Side-chain swaps in a minibinder for a Jannaschia SixA phosphatase family protein

The starting design is a 93-residue helical minibinder modelled against a SixA phosphatase family protein from Jannaschia.

Target: MKLIFLRHAHAKHGGVDFDRPLKRAGHDEAARLGQWLRAQDHVPTRILCSAARRTRETAAALDLPAAEIAYRDDLYGATATKIDTLATPAPGETLMIVAHNPGICEAAHAALRRPPDHLRFAAFPPCACLVVDAADGLPGRCLAFVVPGDF

Starting design: MEKLFEIMEEYMTEEQREKPYAYGESMLKTISKVYGGKEWTPTEMFILFIELVISFLEDQLSKLFPVDGDKMDKMEDELEELLEEALKKKESE

Modelled complex:
Amino acid sequence: MKLIFLRHAHAKHGGVDFDRPLKRAGHDEAARLGQWLRAQDHVPTRILCSAARRTRETAAALDLPAAEIAYRDDLYGATATKIDTLATPAPGETLMIVAHNPGICEAAHAALRRPPDHLRFAAFPPCACLVVDAADGLPGRCLAFVVPGDF
Amino acid sequence: MEKLFEIMEEYMTEEQREKPYAYGESMLKTISKVYGGKEWTPTEMFILFIELVISFLEDQLSKLFPVDGDKMDKMEDELEELLEEALKKKESE
């Protein structure tokens, strides 16, 4: 059982927040993350994704067509508590959650017994990705933490 | 730190600047609990502050204020350049 916490990639500013699209650089970094996930065998079987445009576009750019994706209004601006309630992988499942700060950052912090030795974990920047071994429940063990530039 | 304040003053009103400060302070308290006892070097604190301002722009600002998209995209680009410089400085330390 694995959990993957993903913050959406860099988005354009302007207009209604819910509808903000990714920047071109955001699409590119999400595509590279998807390649990294496949190469490391961290491919989710199921994705819970905020219904906001920037999170939907992040998930699409990963290019993980075998994953079952659910778009959830309640992940838009979700608290860490809400994210933790949803973070329930089944046996043998790899569950990815795609959401927003501060909730996704706080949920990722709470998911590990110890923070990884990576300076950027503290603020959890756009397109930050945490992979957790949840076989023995949460808090679990960090399998990987990567940000743009690492992949 | 002086350059970060200059960027914020160039692109944000006084009212808009008040929110990133409050957001950053709240996040620092949470982060301190996670890292229990870590002493942050001045460069690491600077990196963290830049990241918290960017985080506010990415997920909070447009919920609170009308936003000139092009202006804020430029602000974020300048903040990301500043962040990259600080990260390189940290690597050389």

The binder's second helix lies along target Pro102, Glu106, His109 and Pro115. Its third runs from target Leu119 and Arg120 into a basic pocket formed by Arg7, His8, Arg54 and His100, and its fourth meets target His10, His13 and Lys23. Nothing here has been made or tested; all structures and binding effects are computed. Each mutant is compared with the reference, the best design so far, and all swaps are in the binder.

1. By the model's reckoning, Glu51→Tyr gives a far weaker binder. The third-helix glutamate forms a salt bridge with target Arg120. Tyrosine hydrogen-bonds to that arginine and reaches target Pro125, but apparently cannot replace the charge pairing.

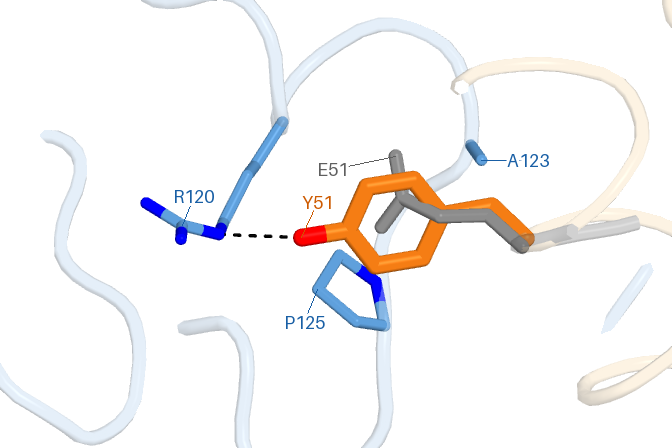
Glu51→Tyr beside target Arg120, Ala123 and Pro125, with the old side chain gray, the new one orange and the target blue. Each close-up shows one of several predicted models, with close polar atoms joined by dashes; only those that persist from model to model count as bonds in the text.

2. For Glu51→Asp with Asp59→Asn, predicted affinity is diminished. Asp51 keeps the bridge to target Arg120, whereas neutral Asn59, further along the helix, gives up the bridges to target Arg7 and Arg54. That lost charge is the likelier cause, though the swaps are not separated.

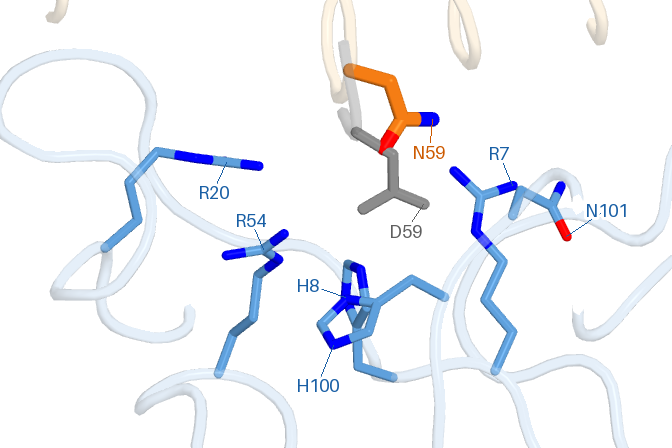
Asp59→Asn among target Arg7, His8, Arg54, His100 and Asn101.

3. For Ser55→Ala, the computed verdict is strongly unfavorable. The third-helix serine hydrogen-bonds to target Arg7 and Asn101; alanine makes no lasting contact, and the binder shifts. The hydroxyl probably helps seat the helix at the pocket.

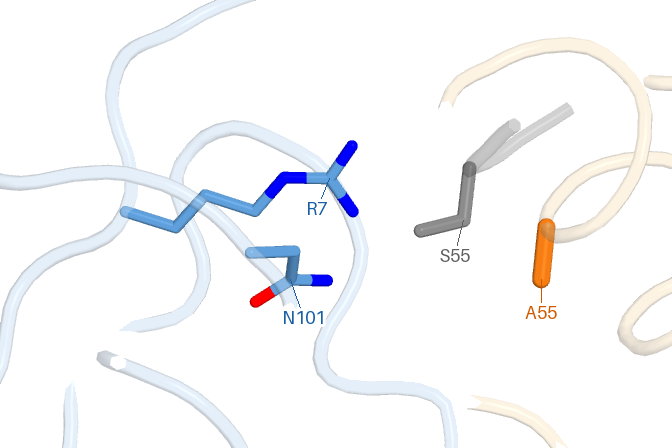
Ser55→Ala beside target Arg7 and Asn101.

4. Modified by Val34→Leu and Asp59→Glu, the binder roughly holds its predicted affinity. On the second helix, leucine extends valine's packing against target His109 and Pro115 to Arg114 and Phe121. Glu59 preserves the bridges to target Arg7 and Arg54, although binder Glu58 loses its hold on target His10 and Ala11. Gains and losses may cancel, and the reference stays.

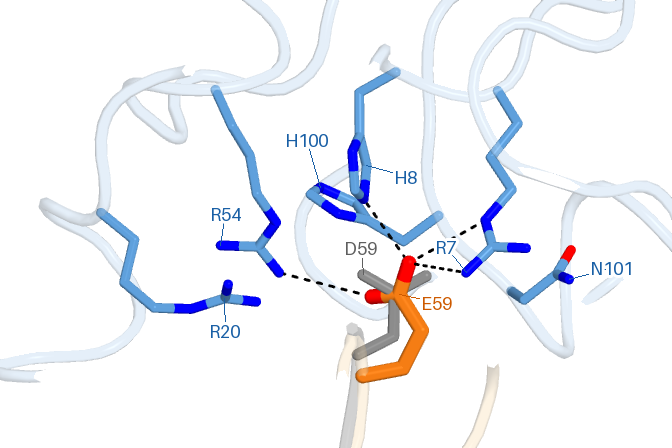
Asp59→Glu among target Arg7, His8, Arg54, His100 and Asn101.

5. With Glu58→Lys, modelled binding weakens sharply. The third-helix glutamate packs against target His10 and Pro126 and hydrogen-bonds to the backbone of Ala11. Lysine bonds to His10 instead, and its positive charge probably sits poorly near target Arg7 and Arg20.

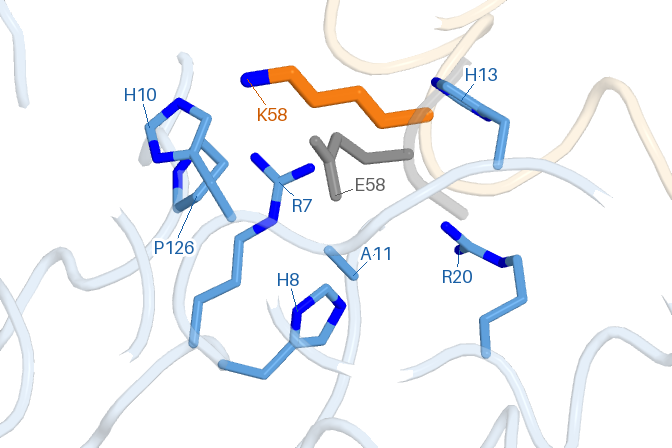
Glu58→Lys near target Arg7, His10, Ala11, Arg20 and Pro126.

6. If Glu80→Lys and Leu87→His were made, binding would probably be severely compromised. Both fourth-helix positions keep their partners, target His10 and Arg120 respectively, but Lys80 brings a like charge close to target Lys23. Repulsion is plausible, though the histidine may share the blame.

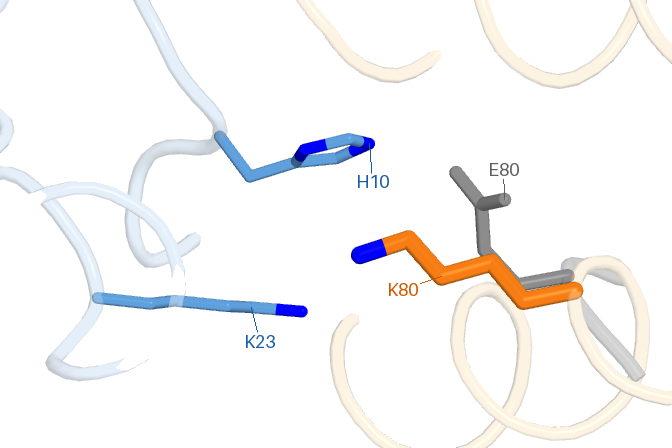
Glu80→Lys beside target His10 and Lys23.

7. The model rates Thr30→Phe a stronger binder. Threonine, on the second helix, packs against target Glu106; the ring also reaches His109, and the broader packing likely explains the gain. Binder Ser55 loses its bond to target Arg7, so that bond appears dispensable. This mutant becomes the reference.

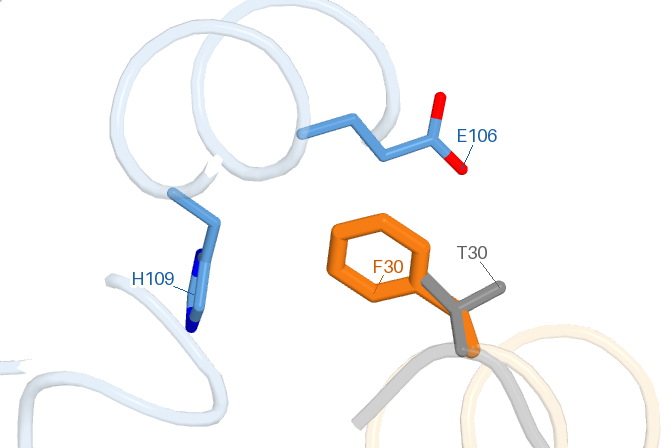
Thr30→Phe against target Glu106 and His109.

8. With Leu61→Val and Ser62→Gly in place, predicted affinity is improved. On the third helix, Val61 grazes target His13 where leucine had no stable partner, and Gly62 only brushes target Asp17, against which serine packed. Binder Glu58 gains a salt bridge to target Arg20, perhaps because the smaller residues allow a closer approach. Both swaps are carried forward.

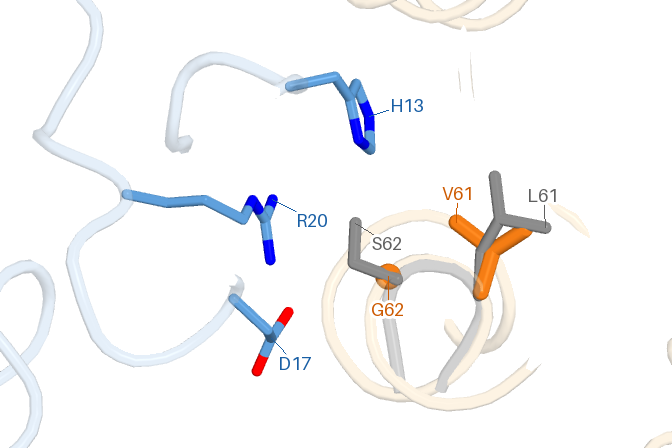
Leu61→Val and Ser62→Gly near target His13, Asp17 and Arg20.

9. Taking Val34→Arg and Glu58→Gln together, the computed verdict is neutral. Arg34 trades packing on target Pro115 for hydrogen bonds to the backbone of His109 and Leu112. Gln58 loses the bridge to target Arg20 but keeps the bond to Ala11, so a similarly shaped amide seems acceptable, at least in this pairing. Neither swap is kept.

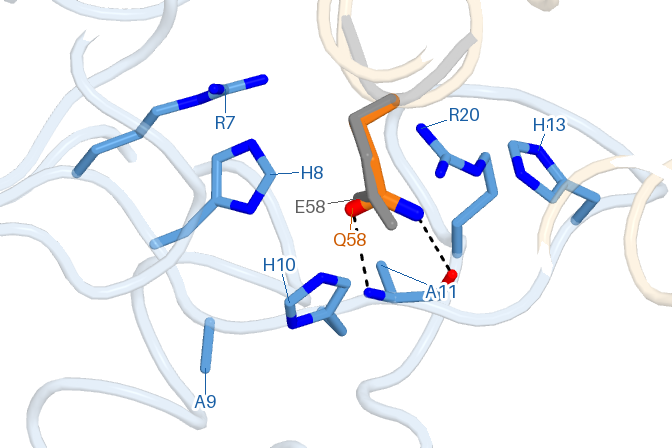
Glu58→Gln near target His10, Ala11 and Arg20.

10. When Val34→Arg and Glu80→Asp modify the binder, its expected affinity falls. Arg34 again leaves target Pro115 and bonds to the backbone of His109, while the shorter Asp80 no longer reaches target His10. Since Arg34 was tolerated in the previous mutant, suspicion falls on the aspartate.

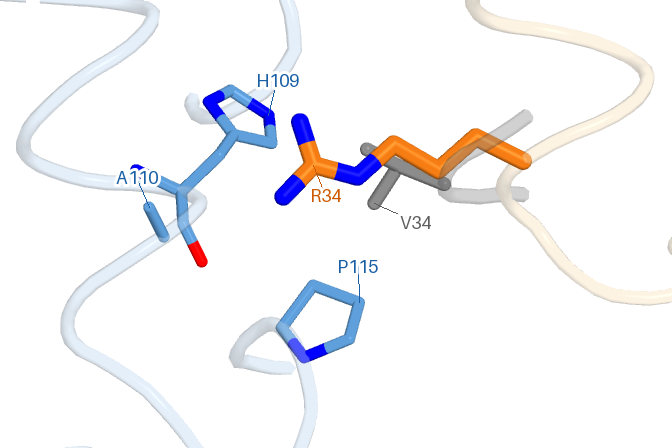
Val34→Arg beside target His109, Ala110 and Pro115.

11. With Glu58→Phe, predicted binding weakens greatly. The ring packs on target His13, abandoning His10, Ala11, Arg20 and Pro126, and the binder moves, loosening its second helix. A bulky apolar group seems unable to fit this polar site.

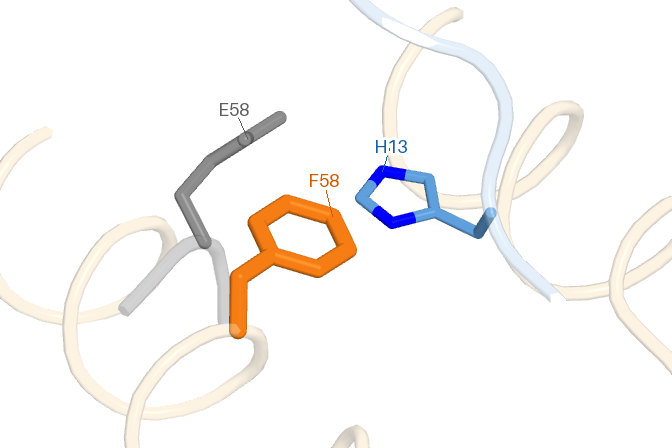
Glu58→Phe near target His13, with the old binder laid onto the new pose.

12. Were Asp59→Met made, binding would probably be badly compromised. Aspartate bridges target Arg7 and Arg54 and hydrogen-bonds to His8 and His100. Methionine merely rests on target Asn101 and Pro102, and the pose changes, suggesting that the carboxylate anchors the binder.

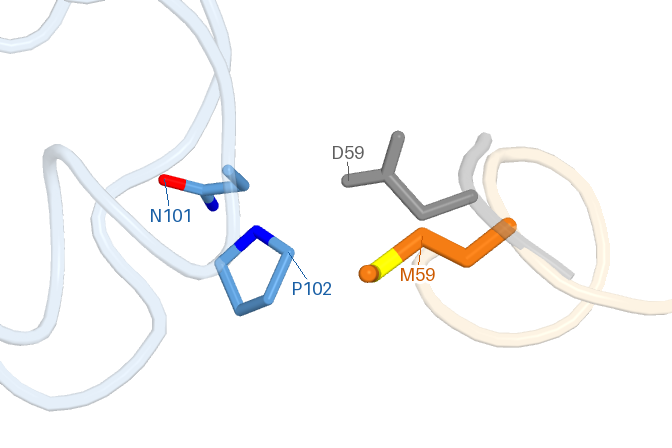
Asp59→Met beside target Asn101 and Pro102, with the old binder laid onto the new pose.

13. By the model's estimate, Glu58→Arg makes a much weaker binder. Arginine hydrogen-bonds to target His10, but forfeits the Ala11 bond and the Arg20 bridge and lies close to Arg7. As with lysine, a positive charge appears mismatched to this basic surface.

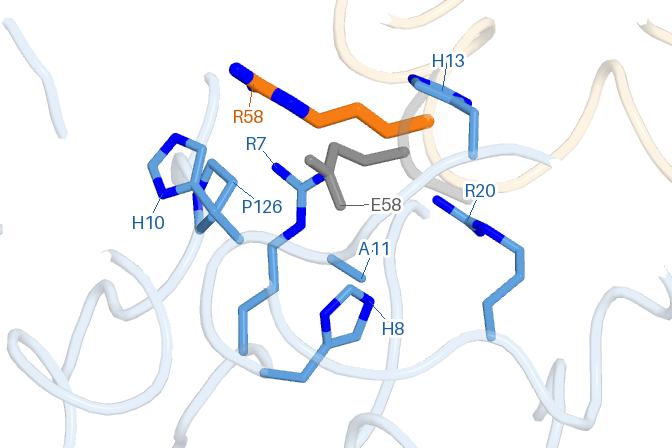
Glu58→Arg near target Arg7, His10, Ala11 and Arg20.

14. For Lys63→Gln with Glu76→Thr, computed affinity is reduced. Gln63 packs on target Asp17 as lysine did. On the fourth helix, Thr76 still touches target His13 but loses glutamate's hydrogen bond to it and the salt bridge to Lys23, which may be the larger cost.

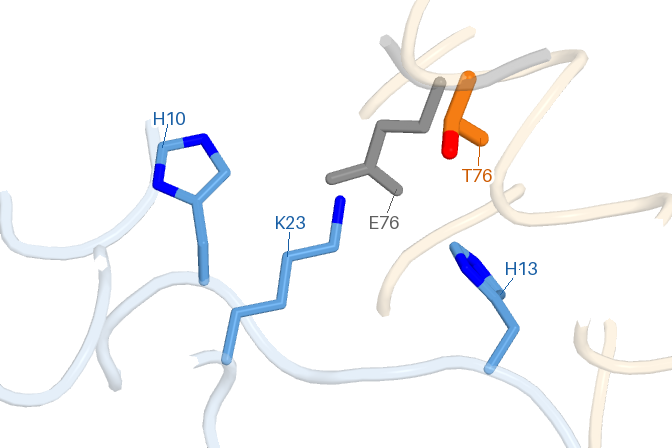
Glu76→Thr near target His10, His13 and Lys23.

15. Considering Asp59→Glu with Glu80→Asp, the predicted verdict is strongly unfavorable. Glu59 retains the bridges to target Arg7 and Arg54 but loses the bonds to His8 and His100, and Asp80 scarcely reaches target His10. Glu59 was tolerated alongside Leu34, whereas both Asp80 mutants fare poorly; still, either swap could contribute.

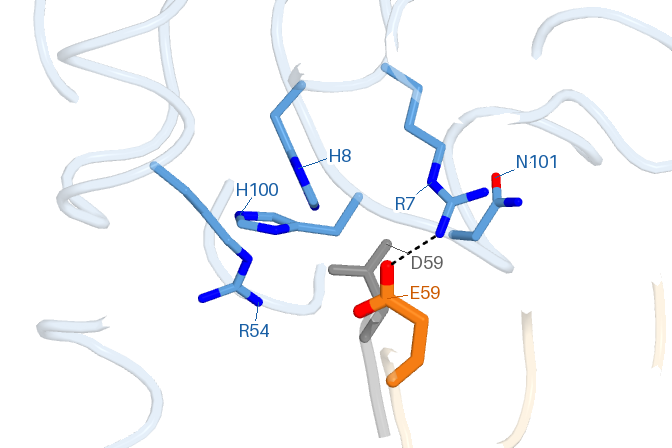
Asp59→Glu among target Arg7, His8, Arg54, His100 and Asn101.

16. Altered by Phe30→Tyr and Val61→Leu, the binder drops in modelled affinity. Tyr30 fails to keep the packing on target Glu106 and His109, neighbouring second-helix contacts lapse, and Leu61 loses the light touch on target His13. The added hydroxyl may fit poorly, but its effect cannot be separated from the return of leucine.

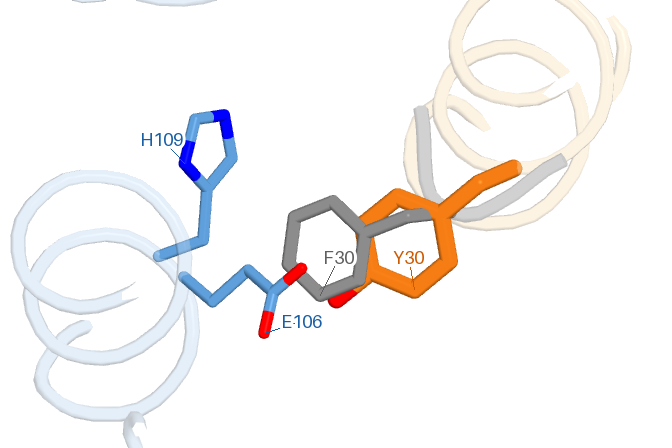
Phe30→Tyr beside target Glu106 and His109.

17. With Tyr35→Arg and Asp59→Leu, expected binding weakens steeply. Arg35, on the second helix, gives up packing on target Pro115 and Ala122 and only skims Asp117. Leu59 touches target Asn101 without any charge pairing, and the binder is displaced. The resemblance to Met59 suggests that losing the carboxylate could be enough.

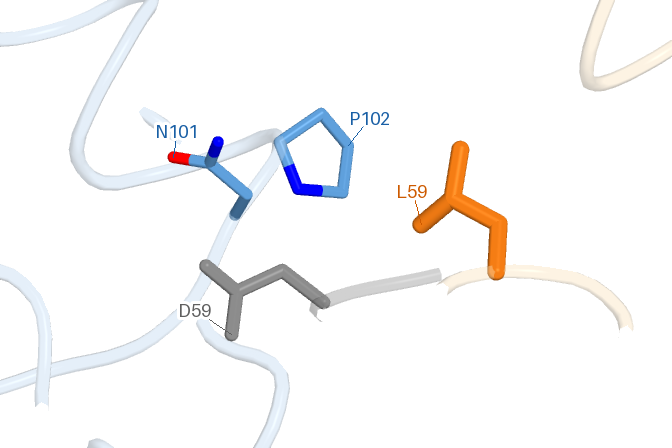
Asp59→Leu beside target Asn101 and Pro102, with the old binder laid onto the new pose.

18. If Leu48→Ala were made, binding would likely be greatly impaired. This third-helix leucine only grazes target Ala122 and Ala123, and alanine still grazes Ala123, so direct contacts do not explain so large a loss. Leucine may support the binder's own packing, as binder Tyr35 also slips off target Ala122.

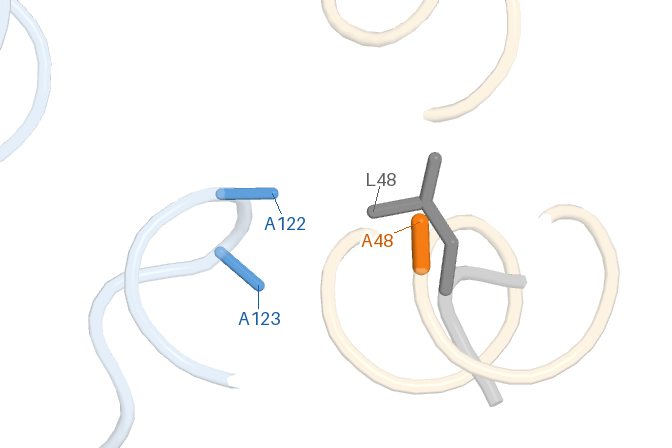
Leu48→Ala beside target Ala122 and Ala123.

The best design overall is mutant 8, which carries Thr30→Phe, Leu61→Val and Ser62→Gly. It is predicted to bind better than the starting design, with a confidently modelled interface.

Final design: MEKLFEIMEEYMTEEQREKPYAYGESMLKFISKVYGGKEWTPTEMFILFIELVISFLEDQVGKLFPVDGDKMDKMEDELEELLEEALKKKESE

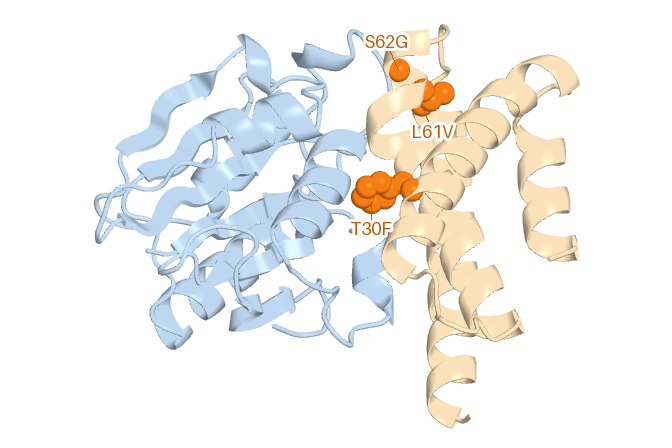
The final complex, with the target pale blue, the binder pale orange and side chains that differ from the start as orange spheres.

The predictions favor a binder that meets this basic surface with acidic and polar groups. Binder position 59 needs a carboxylate, most dependably aspartate, for target Arg7 and Arg54, with the Ser55 hydroxyl nearby for target Asn101. Position 58 suits glutamate, or possibly glutamine, and position 51 an acid facing target Arg120. Evidence from paired swaps supports full-length glutamates at 76 and 80, facing target His13, Lys23 and His10.

Away from the pocket, the predictions favor phenylalanine at binder position 30, against target Glu106 and His109, and leucine at 48, while position 34 appears permissive. Valine at 61 and glycine at 62 help as a pair. The changes to avoid are a positive charge at 58 and probably 80, aromatic rings at 51 or 58, alanine at 48 or 55, and removal of the charge at 59.